Side-chain swaps in a nanobody against a RelE family toxin

The target is a type II toxin-antitoxin system RelE family toxin from Roseobacteraceae, possibly a single domain of it.

Target sequence: MKFEILFRSAAMKQFQALSKTDQRLVAAKIDKLGEDASPAGSKKLKGHDSLWRIRSGSLRVVYLQPDSEGRIFILKIGNRGRIYRNL

Starting nanobody (VHH), numbered sequentially along the chain: QVQLVESGGGLVRTGGSLRLSCAASGSTLGPFTTKWYRQAPGLQREWIATIGLSGSTKYASSVEGRFTGSRENEETVYLYLNNLEPEDTAVYYCEVFSYRSGRRYWGQGTQVTVSS

Here is the predicted structure of the unmutated complex.
Amino acid sequence: MKFEILFRSAAMKQFQALSKTDQRLVAAKIDKLGEDASPAGSKKLKGHDSLWRIRSGSLRVVYLQPDSEGRIFILKIGNRGRIYRNL
Amino acid sequence: QVQLVESGGGLVRTGGSLRLSCAASGSTLGPFTTKWYRQAPGLQREWIATIGLSGSTKYASSVEGRFTGSRENEETVYLYLNNLEPEDTAVYYCEVFSYRSGRRYWGQGTQVTVSS
């Protein structure tokens, strides 16, 4: 694994609130971030220095590109309608 | 507070199989990944497998095709050792990285001894 993944507290709560099926599908996408911080289908969020998102069905995972120590922080997980608020 | 317990080691003949387990005790770790390492006497600890959050796996070339990792649940991960050879004799360790705490946890290790 090239990068370490860390969940911020909001993302942890949001992940744990997902159905087991959605948790598994989102986890597969997050596992791929550990190997490639800009996988196919990822997108940089305009107006933010290092914020990106990946999709899992209707869900989005908002994360930071790796810091100088190779860590990727998962900030939010949720549906597109509200996920970009308070970034 | 969180303790990892590896188990399932033992003495087996060449060509034999074992199932190692890595179980967290004490509390829910939250989402985590697991790496397996081994250390033979006098050698450095060698990475052999990674089991991701989804259950996805990667292996060192020395064990690929013979060892299989799987995720049982949020607290338990297995490593199946097949077609064992004397060179696989080592203490096997699991390392857990908790996405909840941001900390790494190690077990005490479990001995695997492969005889001819």

All structures and binding effects described here are predicted by computation, not measured in a laboratory.

The first candidate, P31S, is likely a setback. In the starting binder, Pro31 of CDR1 rests against Met12 and Phe15 on a target helix, whereas the serine variant cannot be placed reliably on the target. A flexible, polar residue probably suits this hydrophobic patch less well than a rigid ring.

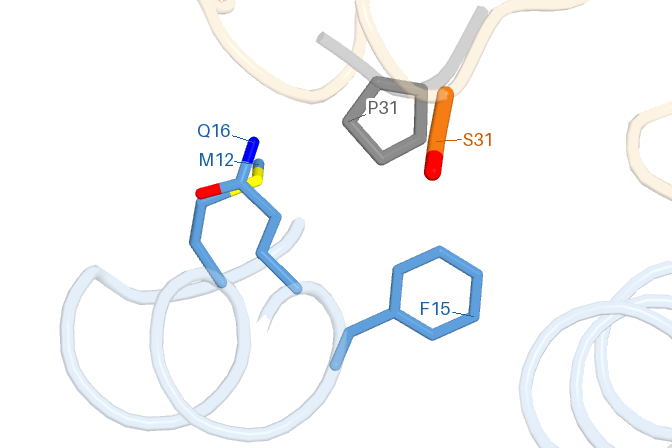
P31S overlaid on the earlier pose, with the old side chain in gray, the new one in orange and target Met12, Phe15 and Gln16 in blue. These views use one predicted model apiece and draw its polar contacts as dashes; a bond that most other predictions lack is treated as absent in the text.

R100Q, scored against the target, gives a predicted gain in affinity. Like the arginine it replaces in CDR3, Gln100 touches target Met12, and its neutral amide adds a hydrogen bond to Gln16, which may account for the gain. This candidate becomes the current lead.

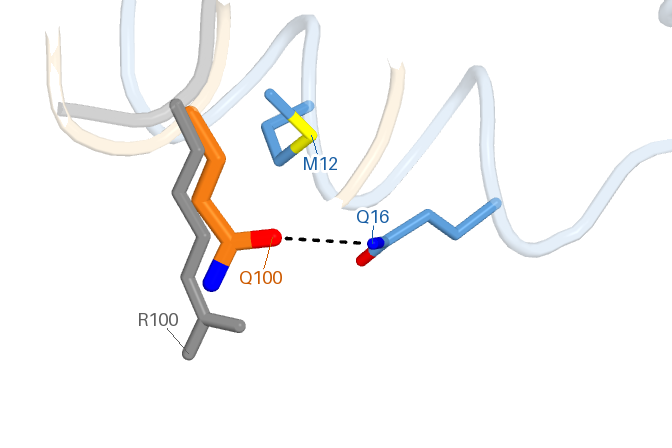
R100Q with target Met12 and Gln16.

The F97R variant is expected to bind better and is kept. Phe97 of CDR3 lies against Glu4 and Leu6 on a target strand. Arginine gives up Leu6 but forms a salt bridge with Glu4 and a hydrogen bond to the Ile5 backbone, while binder Leu53 gains contact with Phe15. The guanidinium group appears to complement this acidic site better than an aromatic ring.

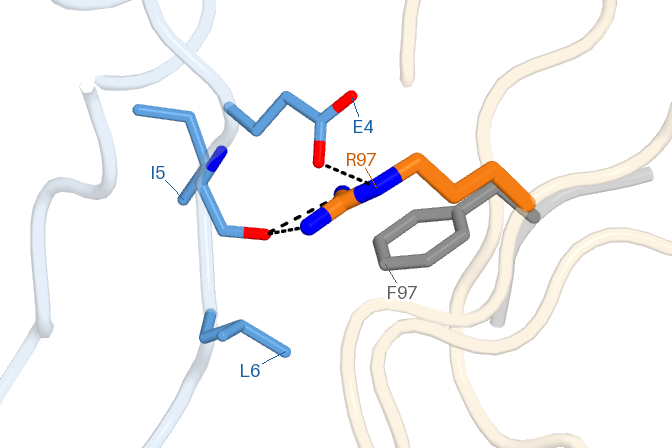
F97R with target Glu4, Ile5 and Leu6.

For this binder, S101R is predicted to hinder binding severely. Both side chains at this CDR3 position only graze target Leu6, so the added charge finds no partner. Binder Arg97 also loses its hydrogen bond to Ile5, though the contacts hardly explain so large a drop.

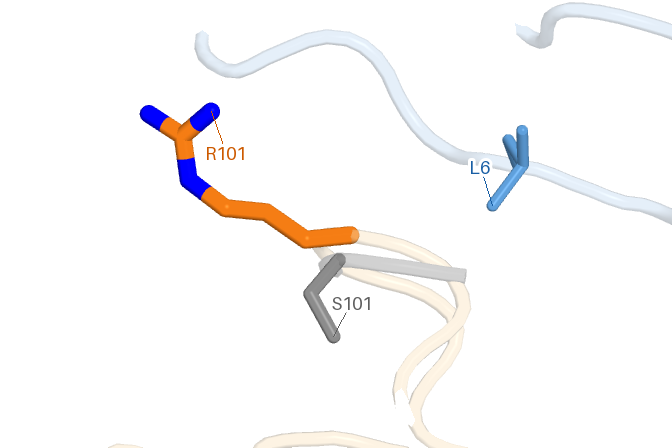
S101R with target Leu6.

Set against the current lead, G52K shows superior modelled binding and is carried forward. Gly52 of CDR2 scarcely reaches target Asp31, whereas lysine lies against it and forms a salt bridge with Glu35. Binder Leu53 gains contacts with Phe7 and Ile30. Three binder–target links disappear: the Ser56–Asp31 hydrogen bond and the Lys58–Glu35 and Glu74–Lys20 salt bridges. A positive charge beside the acidic pair, together with better hydrophobic packing, seems to outweigh them.

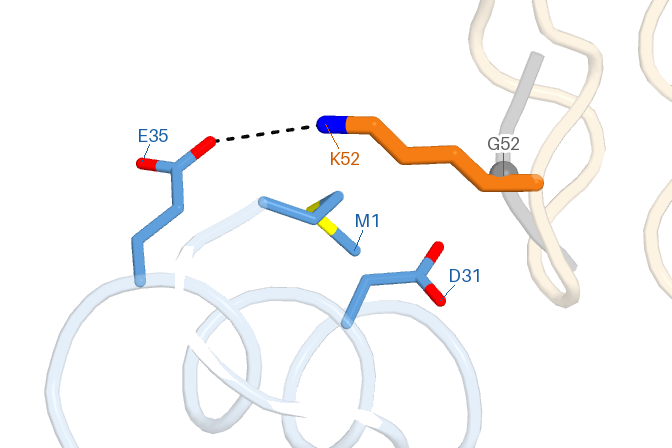
G52K with target Met1, Asp31 and Glu35.

With S54K, predicted binding deteriorates sharply. Ser54 of CDR2 fits against target Ala27 and Ala28 and hydrogen-bonds to Asp31 through both backbone and side chain. The lysine variant has no dependable docked structure, which suggests that there is too little room here, even for a charge complementary to Asp31.

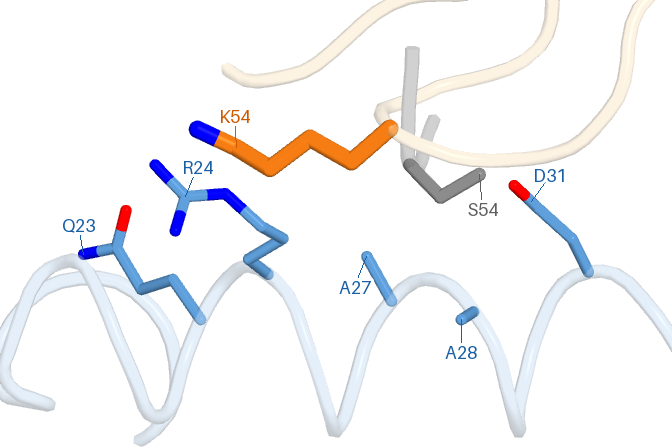
S54K with target Gln23, Arg24, Ala27, Ala28 and Asp31.

S56Y is likely a major setback. Ser56 of CDR2 now only brushes target Asp31, and tyrosine makes no lasting contact. Binder Leu53 loses Phe7, Ile30 and its backbone hydrogen bond to Asp31, so the bulky ring may be unseating the loop.

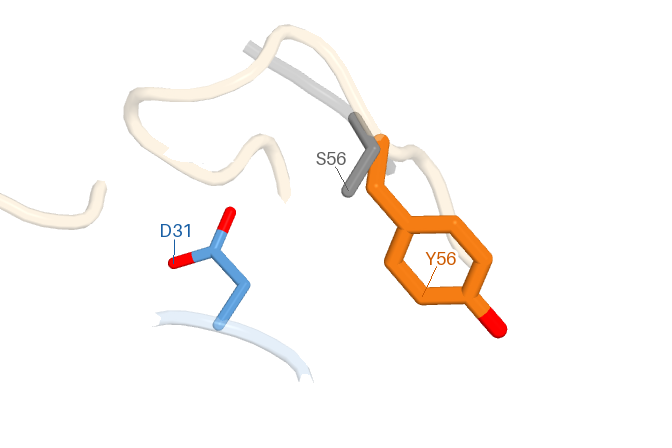
S56Y with target Asp31.

S54Q brings a large loss in computed affinity. Glutamine can form hydrogen bonds, as the binder's Ser54 does with target Asp31, yet no convincing complex emerges. Polarity apparently cannot make up for extra length beside the two alanines.

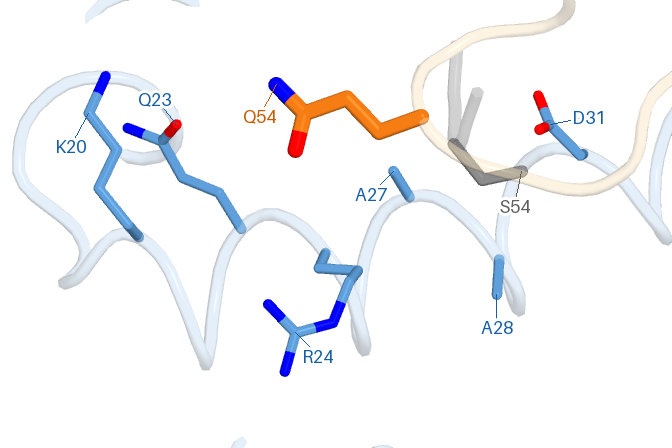
S54Q with target Lys20, Gln23, Arg24, Ala27, Ala28 and Asp31.

The R97I variant is expected to bind far worse and is dropped. Short, uncharged isoleucine loses both the packing and the salt bridge with target Glu4. Binder Pro31 picks up Phe7 while Leu53 loses Phe7 and Ile30, suggesting that the nanobody shifts without this anchor.

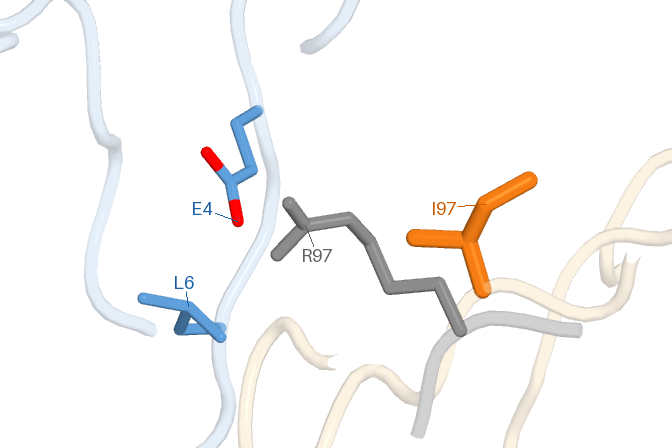
R97I with target Glu4 and Leu6.

S54M is predicted to hinder binding greatly, and the position of the binder becomes uncertain. Methionine might seem a match for the target's alanines, but it is much larger than serine and lacks the hydroxyl that bonds to Asp31.

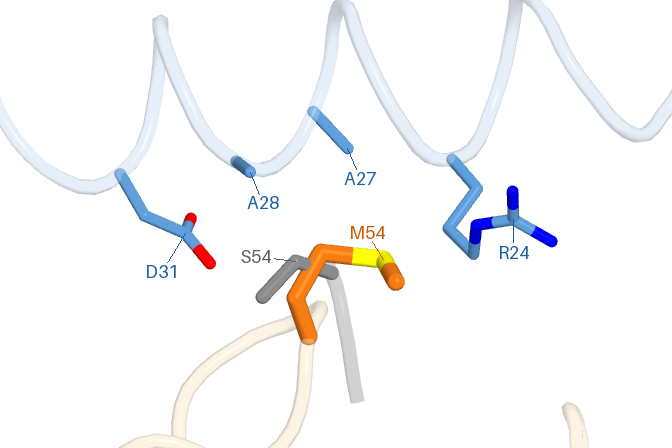
S54M with target Arg24, Ala27, Ala28 and Asp31.

The modelled binding of S98F is indistinguishable from that of the current lead, which is retained. Ser98 of CDR3 makes only glancing contact with target Leu6, and the phenylalanine ring finds no steady partner. Binder Arg104 gains a salt bridge with Glu4, to no evident benefit.

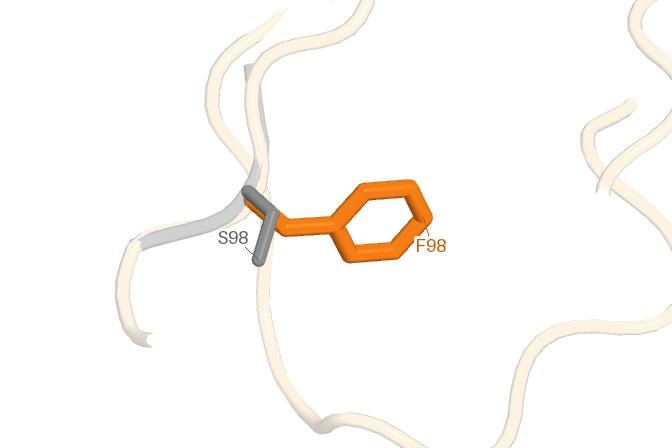
S98F, with no target residue close enough to be drawn.

With R97N, predicted binding falls steeply. Asparagine is polar but neutral and short, and it keeps none of arginine's hold on target Glu4. As with isoleucine, binder Pro31 gains Phe7 while Leu53 loses Phe7 and Ile30, so the site seems to need more than polarity.

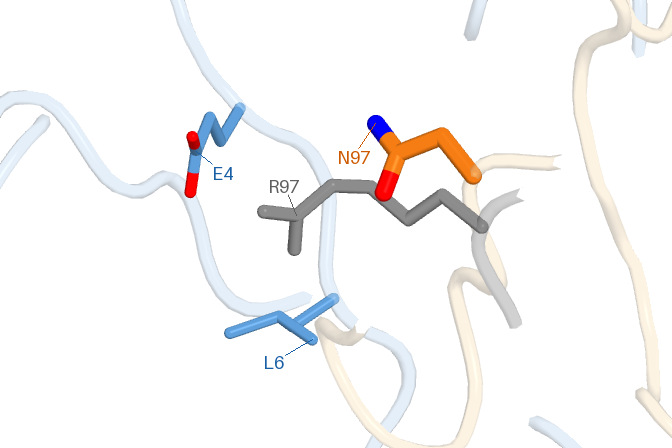
R97N with target Glu4 and Leu6.

P31A is likely a setback. Alanine preserves proline's contacts with target Met12 and Phe15, but binder Leu53 loses Ile30 and its backbone hydrogen bond to Asp31. Since serine also fares worse, proline's contribution may lie in shaping CDR1 as much as in touching the target.

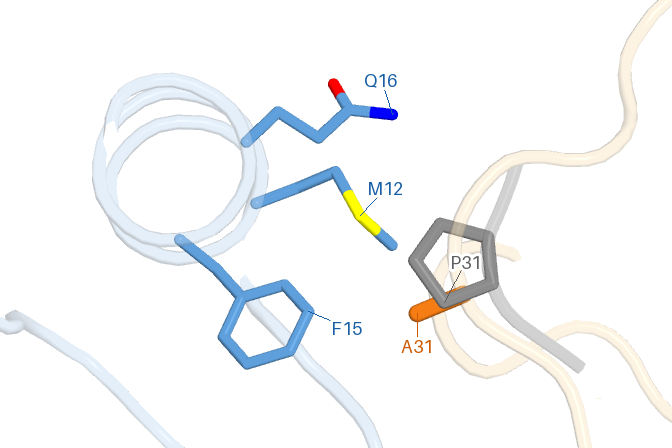
P31A with target Met12, Phe15 and Gln16.

R97K gives a large predicted loss in affinity. Lysine keeps both the packing and the salt bridge with target Glu4, yet binder Leu53 again loses Ile30 and its backbone bond to Asp31. Charge alone thus appears insufficient, and arginine's reach and broad guanidinium group may help to orient the whole binder.

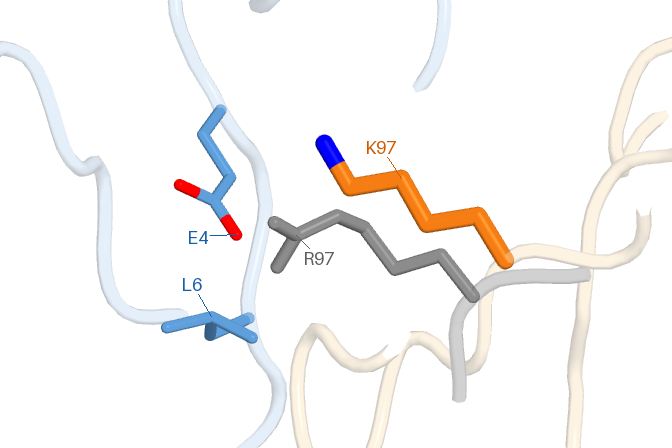
R97K with target Glu4 and Leu6.

The S54N variant is expected to bind much more weakly and is discarded. Asparagine is only modestly larger than serine and can also donate a hydrogen bond, but the binder has no reliable placement. The space beside target Ala27, Ala28 and Asp31 seems very tight.

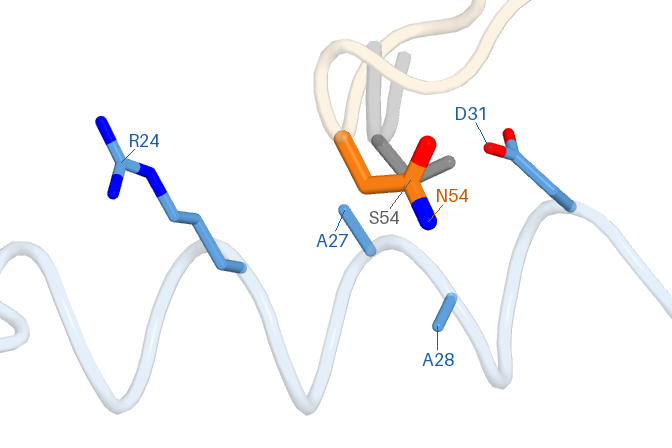
S54N with target Arg24, Ala27, Ala28 and Asp31.

S54R is predicted to hinder binding heavily and likewise yields no trustworthy complex. Any attraction to target Asp31 is presumably outweighed by arginine's bulk where serine sits close against the helix.

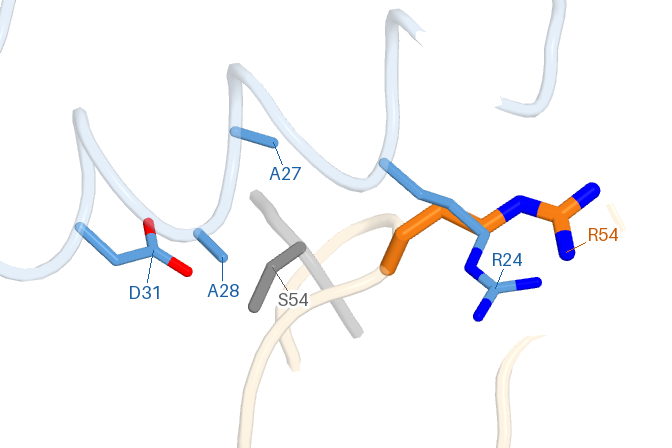
S54R overlaid on the earlier pose, with target Arg24, Ala27, Ala28 and Asp31.

Against the current lead, G102S is far inferior in modelled binding. Gly102 of CDR3 lightly touches target Glu4 and Leu6. Serine adds a hydrogen bond to Glu4, but binder Leu53 loses its backbone bond to Asp31. The loop may need glycine's conformational freedom more than it needs another polar contact.

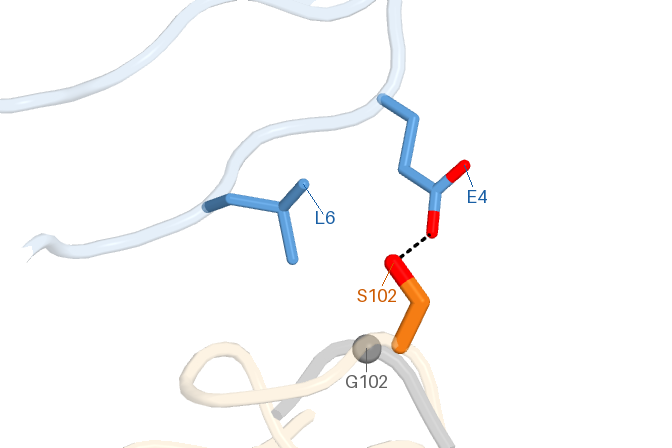
G102S with target Glu4 and Leu6.

With S54L, predicted binding deteriorates drastically and no credible docking is found. Branched leucine cannot replace the hydroxyl's bond to target Asp31 and probably crowds Ala27 and Ala28, in line with the other enlargements of this serine.

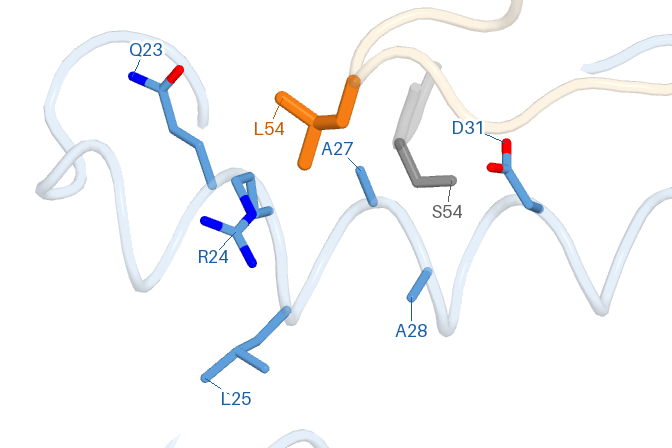
S54L overlaid on the earlier pose, with target Gln23, Arg24, Leu25, Ala27, Ala28 and Asp31.

T33R is likely an improvement and is kept. Thr33 of CDR1 has no stable contact with the target, whereas arginine reaches Glu4 and forms a salt bridge alongside that of binder Arg97. This second charge pairing seems to more than repay the loss of contact between binder Pro31 and target Phe15.

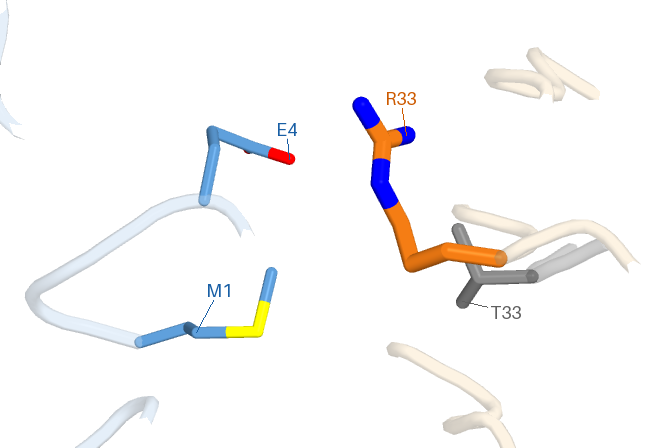
T33R with target Met1 and Glu4.

The best design overall carries T33R/G52K/F97R/R100Q. It is predicted to bind far better than the starting nanobody, with a confidently modelled interface.

Final sequence: QVQLVESGGGLVRTGGSLRLSCAASGSTLGPFRTKWYRQAPGLQREWIATIKLSGSTKYASSVEGRFTGSRENEETVYLYLNNLEPEDTAVYYCEVRSYQSGRRYWGQGTQVTVSS

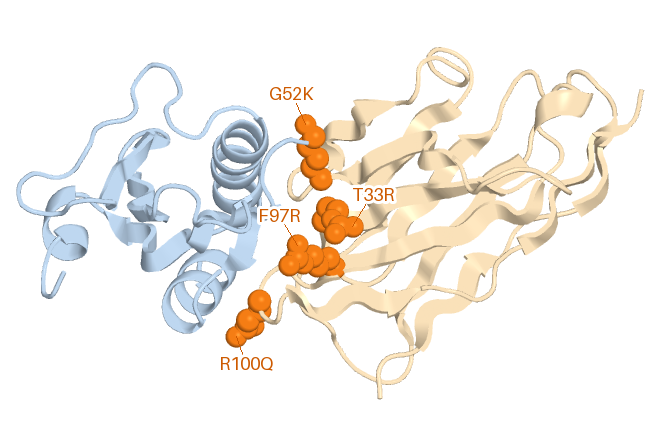
The final complex, with the target in pale blue, the binder in pale orange and the side chains that differ from the start as orange spheres.

On the target's strand, the predictions favor arginines at binder positions 33 and 97, both paired with Glu4. Beside them, Tyr99 lies against Ile5 and Phe7 and makes a backbone-to-backbone hydrogen bond with Phe7. At target Met12 they favor a rigid Pro31 and a neutral Gln100. On the helix bearing Asp31, they favor Lys52 against that acid and a small Ser54 that fits against Ala27 and Ala28 while hydrogen-bonding to Asp31. Hydrophobic Leu53 spans Phe7, Phe15, Ala27 and Ile30, and it loses contacts in many of the poorer candidates. The Lys52–Glu35 salt bridge and Gln100–Gln16 hydrogen bond are absent from the final model, so neither should be assumed essential.

The predictions disfavor larger side chains at binder position 54, whether charged, polar or hydrophobic, and they disfavor replacing Arg97, even with lysine. They also argue against serine or alanine at 31, tyrosine at 56, arginine at 101 and serine in place of Gly102, while phenylalanine at 98 offers nothing. Added positive charge is favored where it meets a target acid and has room to fit without unseating CDR2.